# Shaping an antibody Fv against ribosomal protein bS16

The starting design was an antibody Fv seated on a largely helical patch of bS16, a protein of the bacterial small ribosomal subunit.

Target: MLRIRLRRMGSNHKPYYRIVVSDSRRTPSGSFVDAIGTYDPRKDPARVNLDVEKALDWMRKGAHPSETVRSLIGKARAAQPGPSVGTLAQAAPVGTAPEQPDPPVEAAT

Starting design: VH: EVQLEESGGGLVTPGGSLRLSCAASGYTDDYPIMSWVRQTPEKRLEWVAFIITQIGFTSYPDTVKGRFTISRDDAKNTLYLQMSSLQSEDTAMYYCTRDDGDTMEYWGRGTTLTVSS VL: QAVVTQESALTTSPGETVTLTCRSSTGAITDSHSVNWVQEKPDHLFTGLIGAIDYRIAGVPVRFSGSLIGGKAALTITGAQTEDEAIYFCALVGSRSTVFGGGTKLTVL

A model of the two together, with the target as the first chain:
């Protein structure tokens, strides 16, 4: 089963996380298939670097995000400017819960 | 075994509205991707909506964006397609589909929408 | 806007190997893409065959296989059967869209 989850990185440095796709049925012992971002919870606000298009693509392929990754995807979608409607300030409501997805990018803007 | 049953099709005049339903039965995954796909009288398939239920993301082609809305009632295990401002080009057989991973594995039998004066 | 192109019709005989193709107007289909194959039989009976280019759905006969050939997605039927007479659609699955080909009518004589 493909999953999207956090993987702790670093050793002697400040710890942070990679956001990775793994397949426990196909990939031996803890390998990951792809890396789609980073998460640093020690920043204020917490820093999320997430490739939303890669995340959507992997979920279209059956990847299941962990609860924490689901929240990070929501934050990354809210922070991304949509395809231009002429405004970059259009964002989803602030929060961690799943929300109404943005309108389809190609037409609504 | 997963079974999908569409309903709510019928005859509508141009500009009208209609809601299609898709009831799912049998075993269901908590995180399906659900879609509505239509087959036109010319036998062409066209995707008209999908929802990634895990994150509530929805997407639509330009041909229906703003007129069609996909939604799901988790309590009833039912997918909906709310259609408004219907035009003759929306005449088709409408199918719901469910993806249990990386395929469009499950299809319903379809429900017919006819938009005619 | 991708246009997905398939052969309109192909004829084969029982026991023969036949290959259907699926091409995208936006460029070569690669292993980073996702392509589904769907079979339509009378009366509007749709059945999924192949997902993610080469993943055979459980219960689909092993004579069906998916692959990439020369920048196209391909569905190969090795040893065609009379019951394989049907219309076959490919679908190019993206992060925000799904685009179907026009379908290939396969006749098995």
């Amino acid at each position: 089963m493909l999953r999207i989850r956090l993987r702790r990185m670093g050793s002697n440095h400040k710890p942070y996380y990679r956001i990775v796709v793994s397949d426990s049925r196909r990939t031996p012992s803890g390998s990951f298939v792809d890396a789609i971002g980073t998460y640093d919870p020690r920043k204020d606000p917490a820093r999320v670097n997430l490739d939303v298009e890669k995340a959507l693509d992997w979920m279209r392929k059956g990847a299941h995000p962990s609860e924490t990754v689901r929240s990070l995807i929501g934050k990354a979608r809210a922070a991304q400017p949509g395809p231009s409607v002429g405004t970059l300030a259009q964002a989803a409501p602030v929060g961690t819960a799943p929300e109404q997805p943005d309108p389809p990018v190609e037409a609504a803007t | 075994e997963v079974q999908l049953e569409e309903s709510g099709g019928g005859l509508v005049t141009p500009g009208g509205s209609l809601r299609l339903s898709c009831a799912a039965s049998g075993y269901t995954d908590d995180y399906p991707i659900m879609s509505w796909v239509r087959q036109t009288p010319e036998k062409r398939l066209e995707w008209v909506a999908f929802i990634i239920t895990q994150i509530g993301f929805t997407s639509y082609p330009d041909t229906v964006k703003g007129r069609f809305t996909i939604s799901r009632d988790d309590a009833k295990n039912t997918l909906y397609l709310q259609m408004s401002s219907l035009q003759s080009e929306d005449t088709a057989m409408y199918y719901c589909t469910r993806d249990d991973g990386d395929t469009m594995e499950y299809w319903g039998r379809g429900t017919t929408l006819t938009v005619s004066s | 806007q991708a246009v997905v192109t398939q052969e309109s019709a192909l004829t084969t005989s029982p026991g023969e190997t036949v290959t259907l193709t699926c091409r995208s107007s936006t460029g070569a289909i690669t292993d980073s893409h996702s392509v589904n194959w769907v079979q339509e039989k009378p009366d509007h009976l749709f059945t999924g065959l192949i997902g993610a280019i080469d993943y055979r759905i459980a219960g689909v006969p092993v004579r069906f296989s998916g692959s990439l050939i020369g920048g196209k997605a391909a569905l190969t039927i090795t040893g065609a059967q009379t019951e394989d007479e049907a219309i076959y659609f490919c679908a190019l699955v993206g992060s925000r869209s799904t685009v179907f080909g026009g379908g290939t009518k396969l006749t098995v004589l």

All structures, gains, losses and neutral effects here were computed, not measured. Numbering is sequential along each chain, and binder residues are marked VH or VL.

Target Arg60 lay at the center, surrounded by VH Ile33, Phe50 and Ile52 and VL Val93, and hydrogen-bonded to VL Thr98 and the backbone of VL Gly94 and Ser97. In CDR-H2, VH Ile55 rested against target Met59 and Arg70, and VH Phe57 against target Leu56 and Arg77. In CDR-L3, VL Ser95 and Arg96 engaged target Glu53. Target Lys61 met VH Asp102 and VL Ser32 and Ser34, while VH Gly101 shared a backbone hydrogen bond with target Gly62.

Each variant was compared with its parent, the best design up to that point.

## 1. VH Tyr31Phe

VH Tyr31Phe was modeled, and it appeared to impair binding. This CDR-H1 tyrosine had only grazed target His64, yet without its hydroxyl the complex could not be placed reliably. So faint a contact did not explain the loss. The parent was kept.

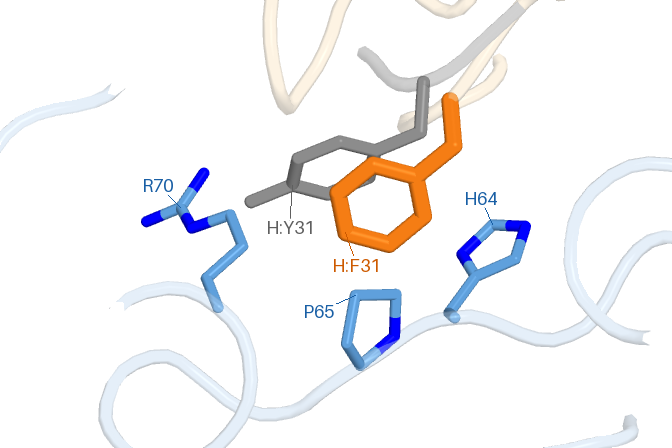
VH Tyr31Phe laid onto the parent's pose, with the old side chain gray, the new one orange, and target His64, Pro65 and Arg70 blue. Only one of the repeated predictions is pictured each time, with dashes for its possible hydrogen bonds; some don't hold up in repeat predictions, and the text doesn't count them.

## 2. VL Ser95Ala

VL Ser95Ala made the Fv a stronger predicted binder and was carried forward. Alanine gave up the hydrogen bond to target Glu53 but stayed against target Leu56 and Asp57. The pose shifted, and VH Asp102 left target Lys61. A methyl group may have suited the neighboring leucine better than a hydroxyl, which is costly to strip of water.

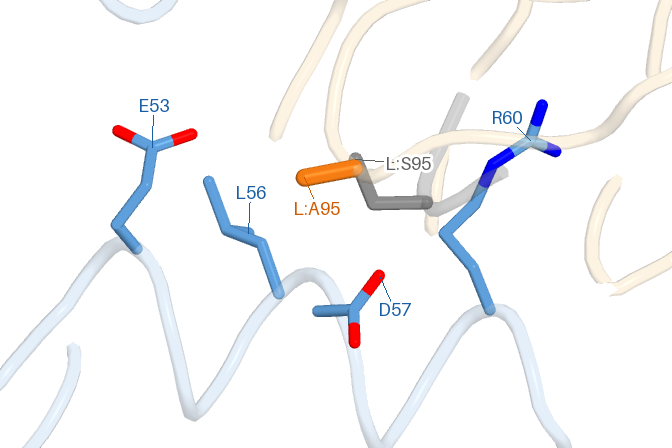
VL Ser95Ala beside target Glu53, Leu56, Asp57 and Arg60.

## 3. VH Tyr31Val, Thr53Leu and Thr58Arg

Under VH Tyr31Val, Thr53Leu and Thr58Arg, the predicted interface became neither stronger nor weaker. Valine lost the contact tyrosine now made with target His64, but VH Asp30 and Gln54 reached that histidine in a shifted pose, perhaps compensating. Neither mutated CDR-H2 position held the target steadily before or after. The parent stayed.

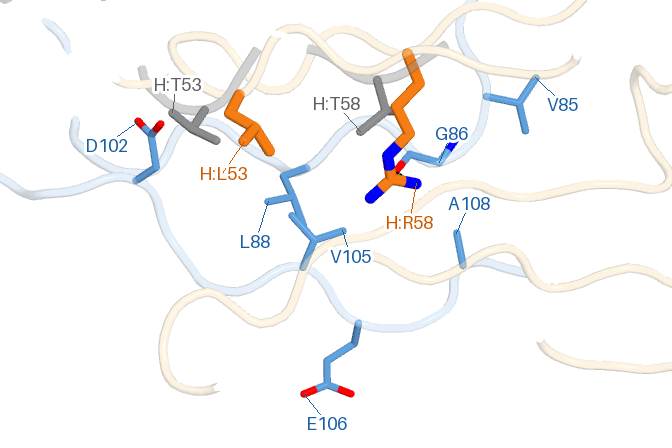
VH Thr58Arg and Thr53Leu, with target residues including Val85, Leu88, Val105 and Glu106.

## 4. VH Tyr31Phe and Gly56Asp, VL Ala95Ser

VH Tyr31Phe and Gly56Asp with VL Ala95Ser left computed binding about the same, and were not kept. The pose moved, phenylalanine lost hold of target His64, and serine regained its bond to target Glu53. Aspartate, like glycine, only brushed target Arg77. Opposing effects may have canceled.

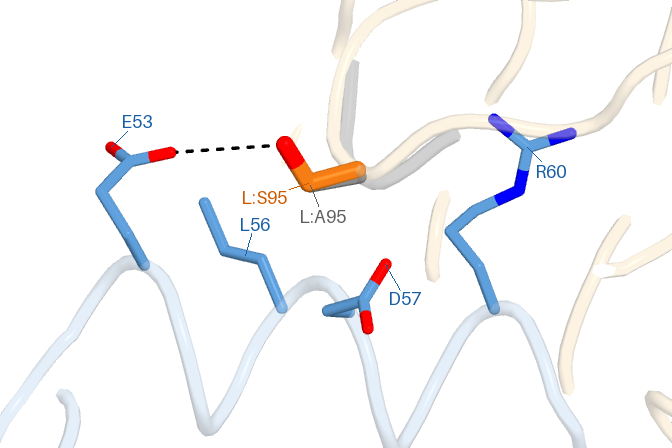
VL Ala95Ser near target Glu53, Leu56 and Asp57, with the parent laid onto the new pose.

## 5. VH Asp102Pro, VL Ser34Asn

Modeled together, VH Asp102Pro and VL Ser34Asn appeared to enhance binding greatly. In a shifted pose, the CDR-H3 proline lay against target Lys61, where aspartate had lacked a stable contact. The CDR-L1 serine had merely skimmed that lysine; the longer asparagine pressed against it and hydrogen-bonded to the backbone of target Arg60.

Lysine's hydrocarbon stem offers a good surface for a proline ring, and proline may also have stiffened the loop. Neither mutation could be credited alone, and both entered the new parent.

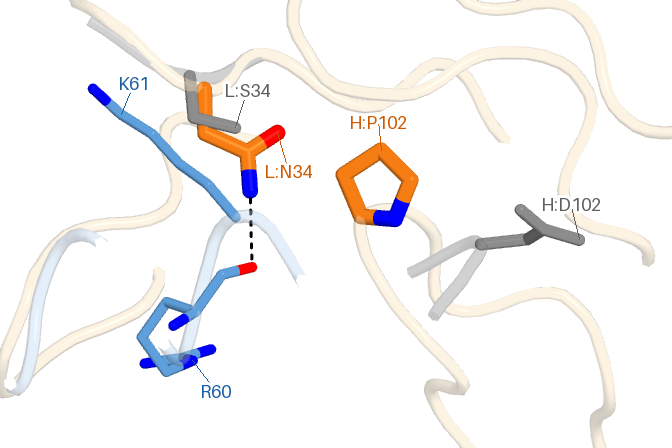
VH Asp102Pro and VL Ser34Asn at target Arg60 and Lys61, with the parent laid onto the new pose.

## 6. VH Ile33Met and Phe57Val, VL Arg96Pro

VH Ile33Met and Phe57Val with VL Arg96Pro made the Fv a far weaker predicted binder than the parent, and were dropped. No dependable pose emerged. The isoleucine had flanked target Arg60, the phenylalanine had covered target Leu56 and Arg77, and the arginine had formed a salt bridge with target Glu53. Disturbing any of these could have mattered.

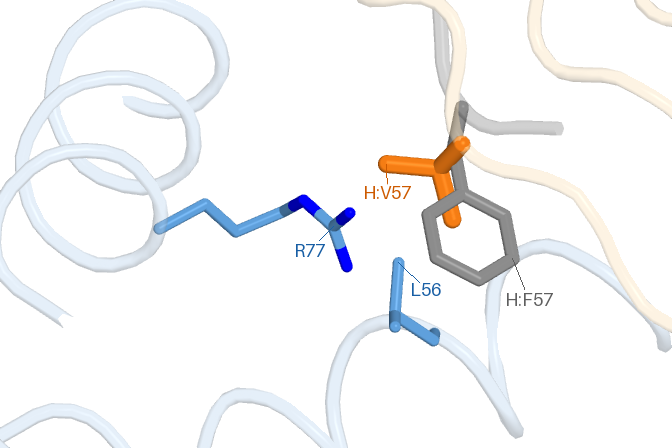
VH Phe57Val with target Leu56 and Arg77.

## 7. VH Phe57Pro, VL Ser32His

Under VH Phe57Pro and VL Ser32His, the predicted interface became much weaker, and its geometry uncertain. Proline probably could not replace the broad ring over target Leu56 and Arg77, while histidine added bulk where the serine's backbone had bonded to target Lys61. Neither was retained.

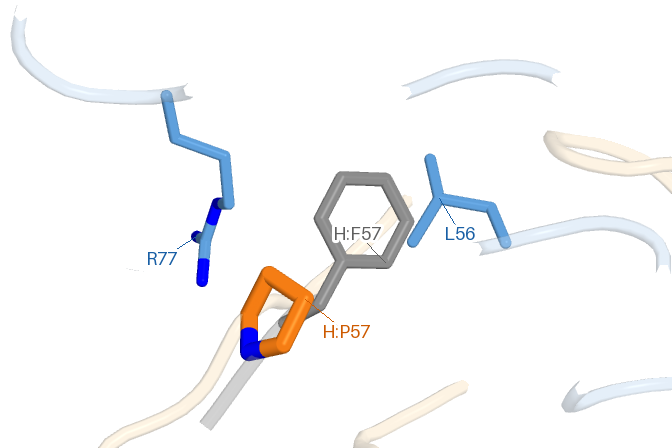
VH Phe57Pro laid onto the parent's pose, beside target Leu56 and Arg77.

## 8. VH Tyr31Phe and Gln54Ile

VH Tyr31Phe and Gln54Ile left expected binding essentially unchanged. Isoleucine kept glutamine's contact with target Pro65 and added target Arg70, which phenylalanine also grazed; tyrosine had held no steady partner in this parent. The extra contact brought no net benefit, so the parent stood.

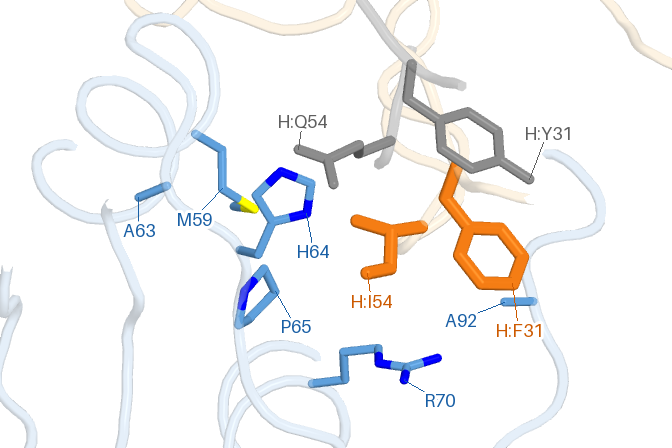
VH Gln54Ile and Tyr31Phe near target Met59, His64, Pro65 and Arg70.

## 9. VH Phe57Leu and Pro102Asn

When VH Phe57Leu and Pro102Asn were modeled, binding appeared to suffer severely. Leucine still reached target Leu56 and Arg77, but asparagine scarcely met target Lys61, and VL Ser32 lost its bond to that lysine as the pose shifted. A looser grip on the lysine, the missing aromatic ring, or both may have been responsible. The pair was discarded.

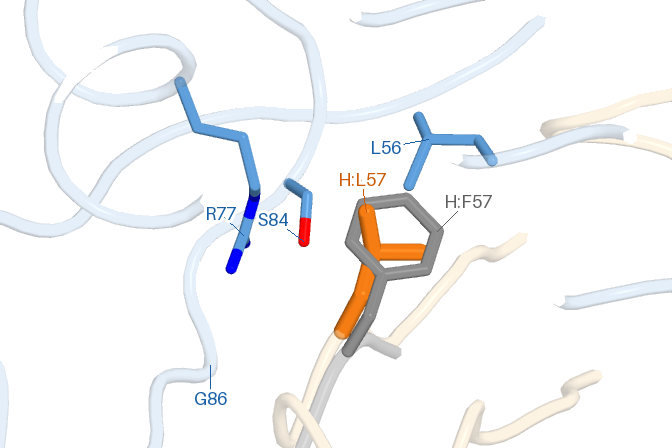
VH Phe57Leu near target Leu56 and Arg77, with the parent laid onto the new pose.

## 10. VH Phe57Asp

VH Phe57Asp alone made predicted binding far weaker than the parent's, and was rejected. No trustworthy pose remained. Although aspartate can pair with arginine, target Leu56 and the stem of target Arg77 apparently favored a broad nonpolar partner over a small charged one.

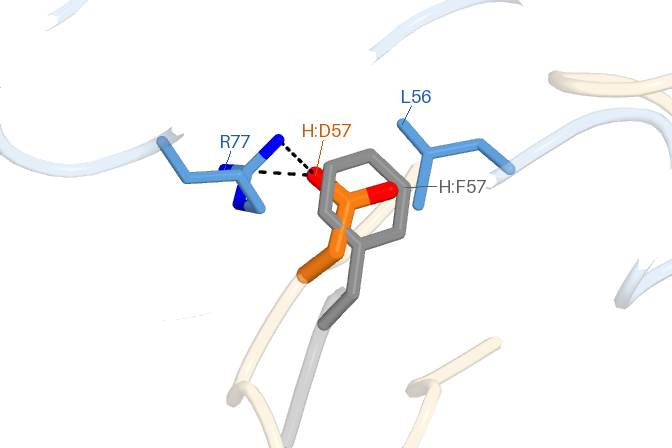
VH Phe57Asp with target Leu56 and Arg77.

## 11. VH Ile52Trp

Under VH Ile52Trp, the computed interface became much weaker. Tryptophan kept isoleucine's contacts with target Met59 and Arg60 and added Leu56, but the pose moved. VH Ile55 reached target Ile73, and VH Asp99 gained a salt bridge to target Arg60. Meanwhile VH Phe50 and VL Ser97 lost that arginine, and VL Arg96 left target Leu56. The large indole probably distorted a closely fitted pocket. Isoleucine stayed.

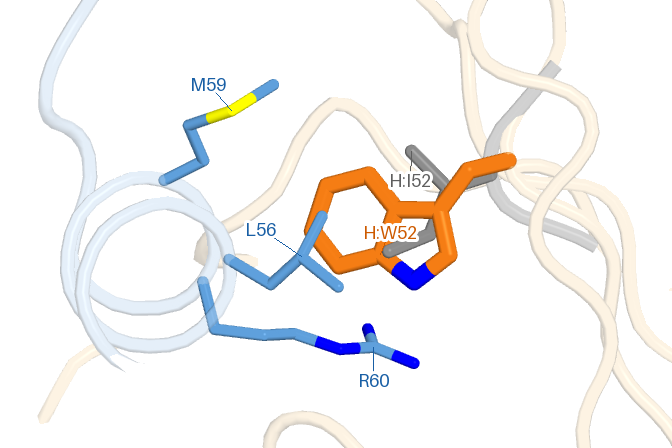
VH Ile52Trp at target Leu56, Met59 and Arg60, with the parent laid onto the new pose.

## 12. VH Gln54Asn, VL Ala95Ser

VH Gln54Asn with VL Ala95Ser lowered predicted affinity, so the parent remained. The shorter amide traded target Pro65 for Arg70, and serine again bonded to target Glu53. The loss agreed with the earlier preference for alanine, although asparagine may have contributed.

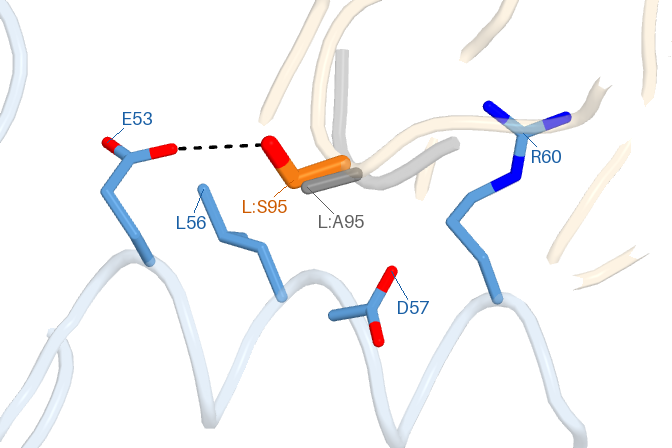
VL Ala95Ser beside target Glu53, Leu56, Asp57 and Arg60.

## 13. VL Ala95His and Arg96Lys

VL Ala95His and Arg96Lys were modeled next, and appeared to impair binding sharply. Histidine added contact with target Glu53 and a backbone hydrogen bond to target Asp57. Lysine, despite keeping the charge, lost both the salt bridge to target Glu53 and the contact with target Leu56. Arginine's reach may have been needed, or histidine may have crowded its neighbor. Neither was kept.

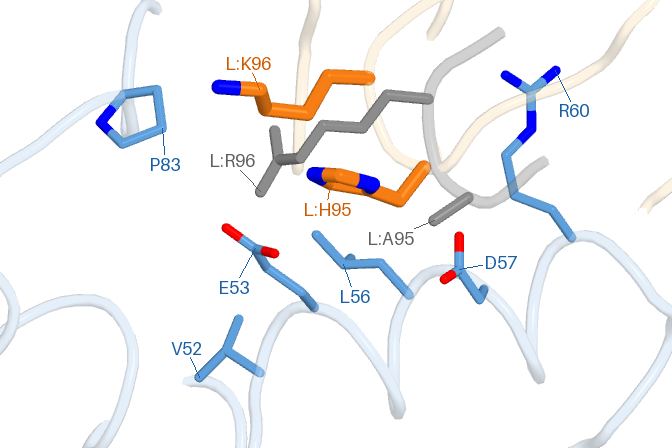
VL Ala95His and Arg96Lys near target Glu53, Leu56, Asp57 and Arg60.

## 14. VH Phe57Val, VL Asn34His and Gly94Ala

VH Phe57Val with VL Asn34His and Gly94Ala gave a much poorer predicted binder than the parent, and was set aside. Valine still touched target Leu56 and Arg77, and alanine preserved glycine's backbone bond to target Arg60. Histidine stayed against target Lys61 but lost asparagine's bond to the target backbone. VH Pro102 also left that lysine, while VH Tyr31 gained target His64. No single cause could be isolated.

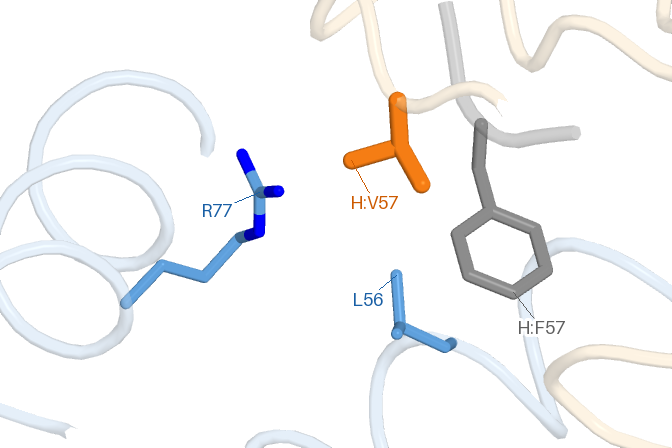
VH Phe57Val beside target Leu56 and Arg77.

## 15. VH Ile55Arg

Under VH Ile55Arg, the predicted interface became far weaker, with no reliable pose. Isoleucine had lain against target Met59 and Arg70, its backbone bonded to target Arg77. A long cation was probably unwelcome on a nonpolar patch bordered by arginines. The parent was retained.

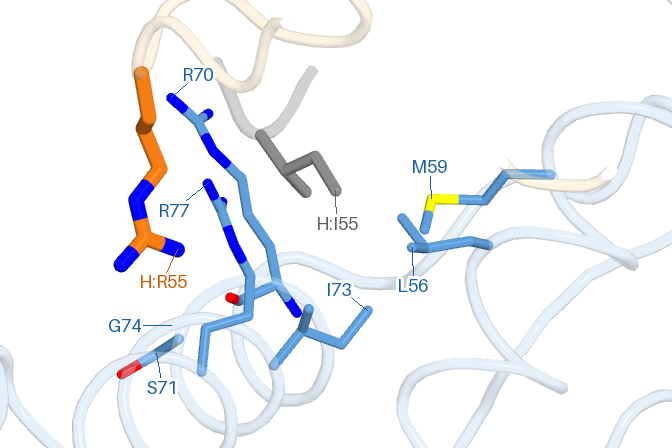
VH Ile55Arg laid onto the parent's pose, among target Met59, Arg70, Ile73 and Arg77.

## 16. VH Ile55Pro, VL Ser32Gly and Ser97Phe

VH Ile55Pro with VL Ser32Gly and Ser97Phe reduced computed binding, and the variant was dropped. In the shifted pose, proline kept target Met59 and gained Ile73, but lost Arg70 and the bond to Arg77. Glycine preserved the backbone bond to target Lys61, whereas phenylalanine lost the one to target Arg60. The missing hydrogen bonds offered a plausible explanation.

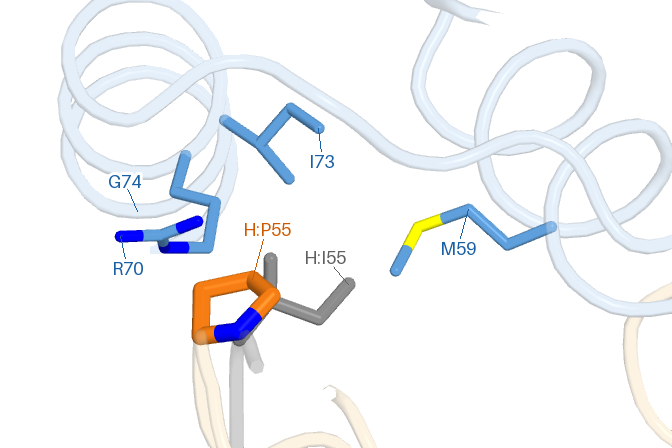
VH Ile55Pro near target Met59, Arg70 and Ile73, with the parent laid onto the new pose.

## 17. VH Gln54Ile and Gly56Asp, VL His33Asn

VH Gln54Ile and Gly56Asp were modeled with VL His33Asn, and together they appeared to enhance binding. Isoleucine again added target Arg70 to the Pro65 contact, and VH Ile55 gained target Ile73. Aspartate, like glycine, only skimmed target Arg77, though its charge may have suited these basic surroundings. Asparagine lost histidine's faint contact with target Lys61.

Each VH mutation had appeared earlier in a neutral variant, so the gain could be assigned only to the combination. All three were carried forward.

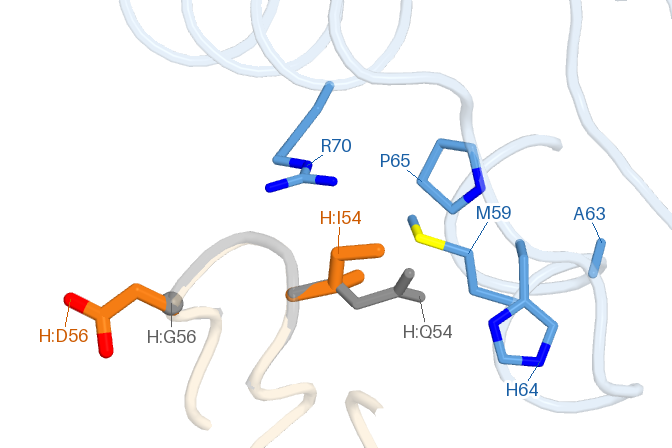
VH Gln54Ile and Gly56Asp with target Met59, His64, Pro65 and Arg70.

## The resulting design

Variant 17 was the best overall, with a confidently modeled interface and far better predicted binding than the start. It carried VH Gln54Ile, Gly56Asp and Asp102Pro, and VL His33Asn, Ser34Asn and Ser95Ala.

Final design: VH: EVQLEESGGGLVTPGGSLRLSCAASGYTDDYPIMSWVRQTPEKRLEWVAFIITIIDFTSYPDTVKGRFTISRDDAKNTLYLQMSSLQSEDTAMYYCTRDDGPTMEYWGRGTTLTVSS VL: QAVVTQESALTTSPGETVTLTCRSSTGAITDSNNVNWVQEKPDHLFTGLIGAIDYRIAGVPVRFSGSLIGGKAALTITGAQTEDEAIYFCALVGARSTVFGGGTKLTVL

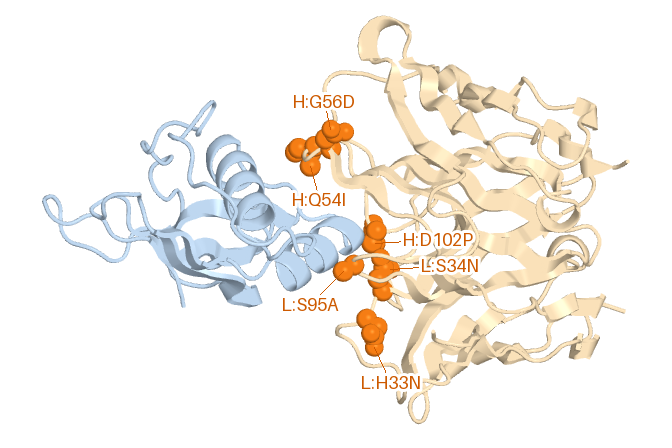
The final complex, with the target pale blue, the binder pale orange, and side chains that differ from the start as orange spheres.

## What bS16 asked of a binder

The predictions favored enclosing target Arg60 with nonpolar side chains at VH 33, 50 and 52 and VL 93, supported by hydrogen bonds from VL 94, 97 and 98. Around target Lys61, they favored VH Pro102 together with VL Asn34, whose amide could reach the target backbone, alongside the backbone bond from VL Ser32.

Although the site was rich in positive charge, much of the preferred contact was nonpolar: isoleucines at VH 54 and 55 across target Met59, Pro65, Arg70 and Ile73, and phenylalanine at VH 57 over target Leu56 and Arg77. At the acidic edge, the models preferred a small alanine at VL 95 and an arginine at VL 96 paired with target Glu53.

The predictions disfavored tryptophan's bulk at VH 52, arginine at VH 55, and every variant that replaced VH Phe57 or VL Arg96, although of those replacements only VH Phe57Asp was tested alone. Added contacts tended not to pay when established ones around target Arg60, Lys61 or Glu53 were lost.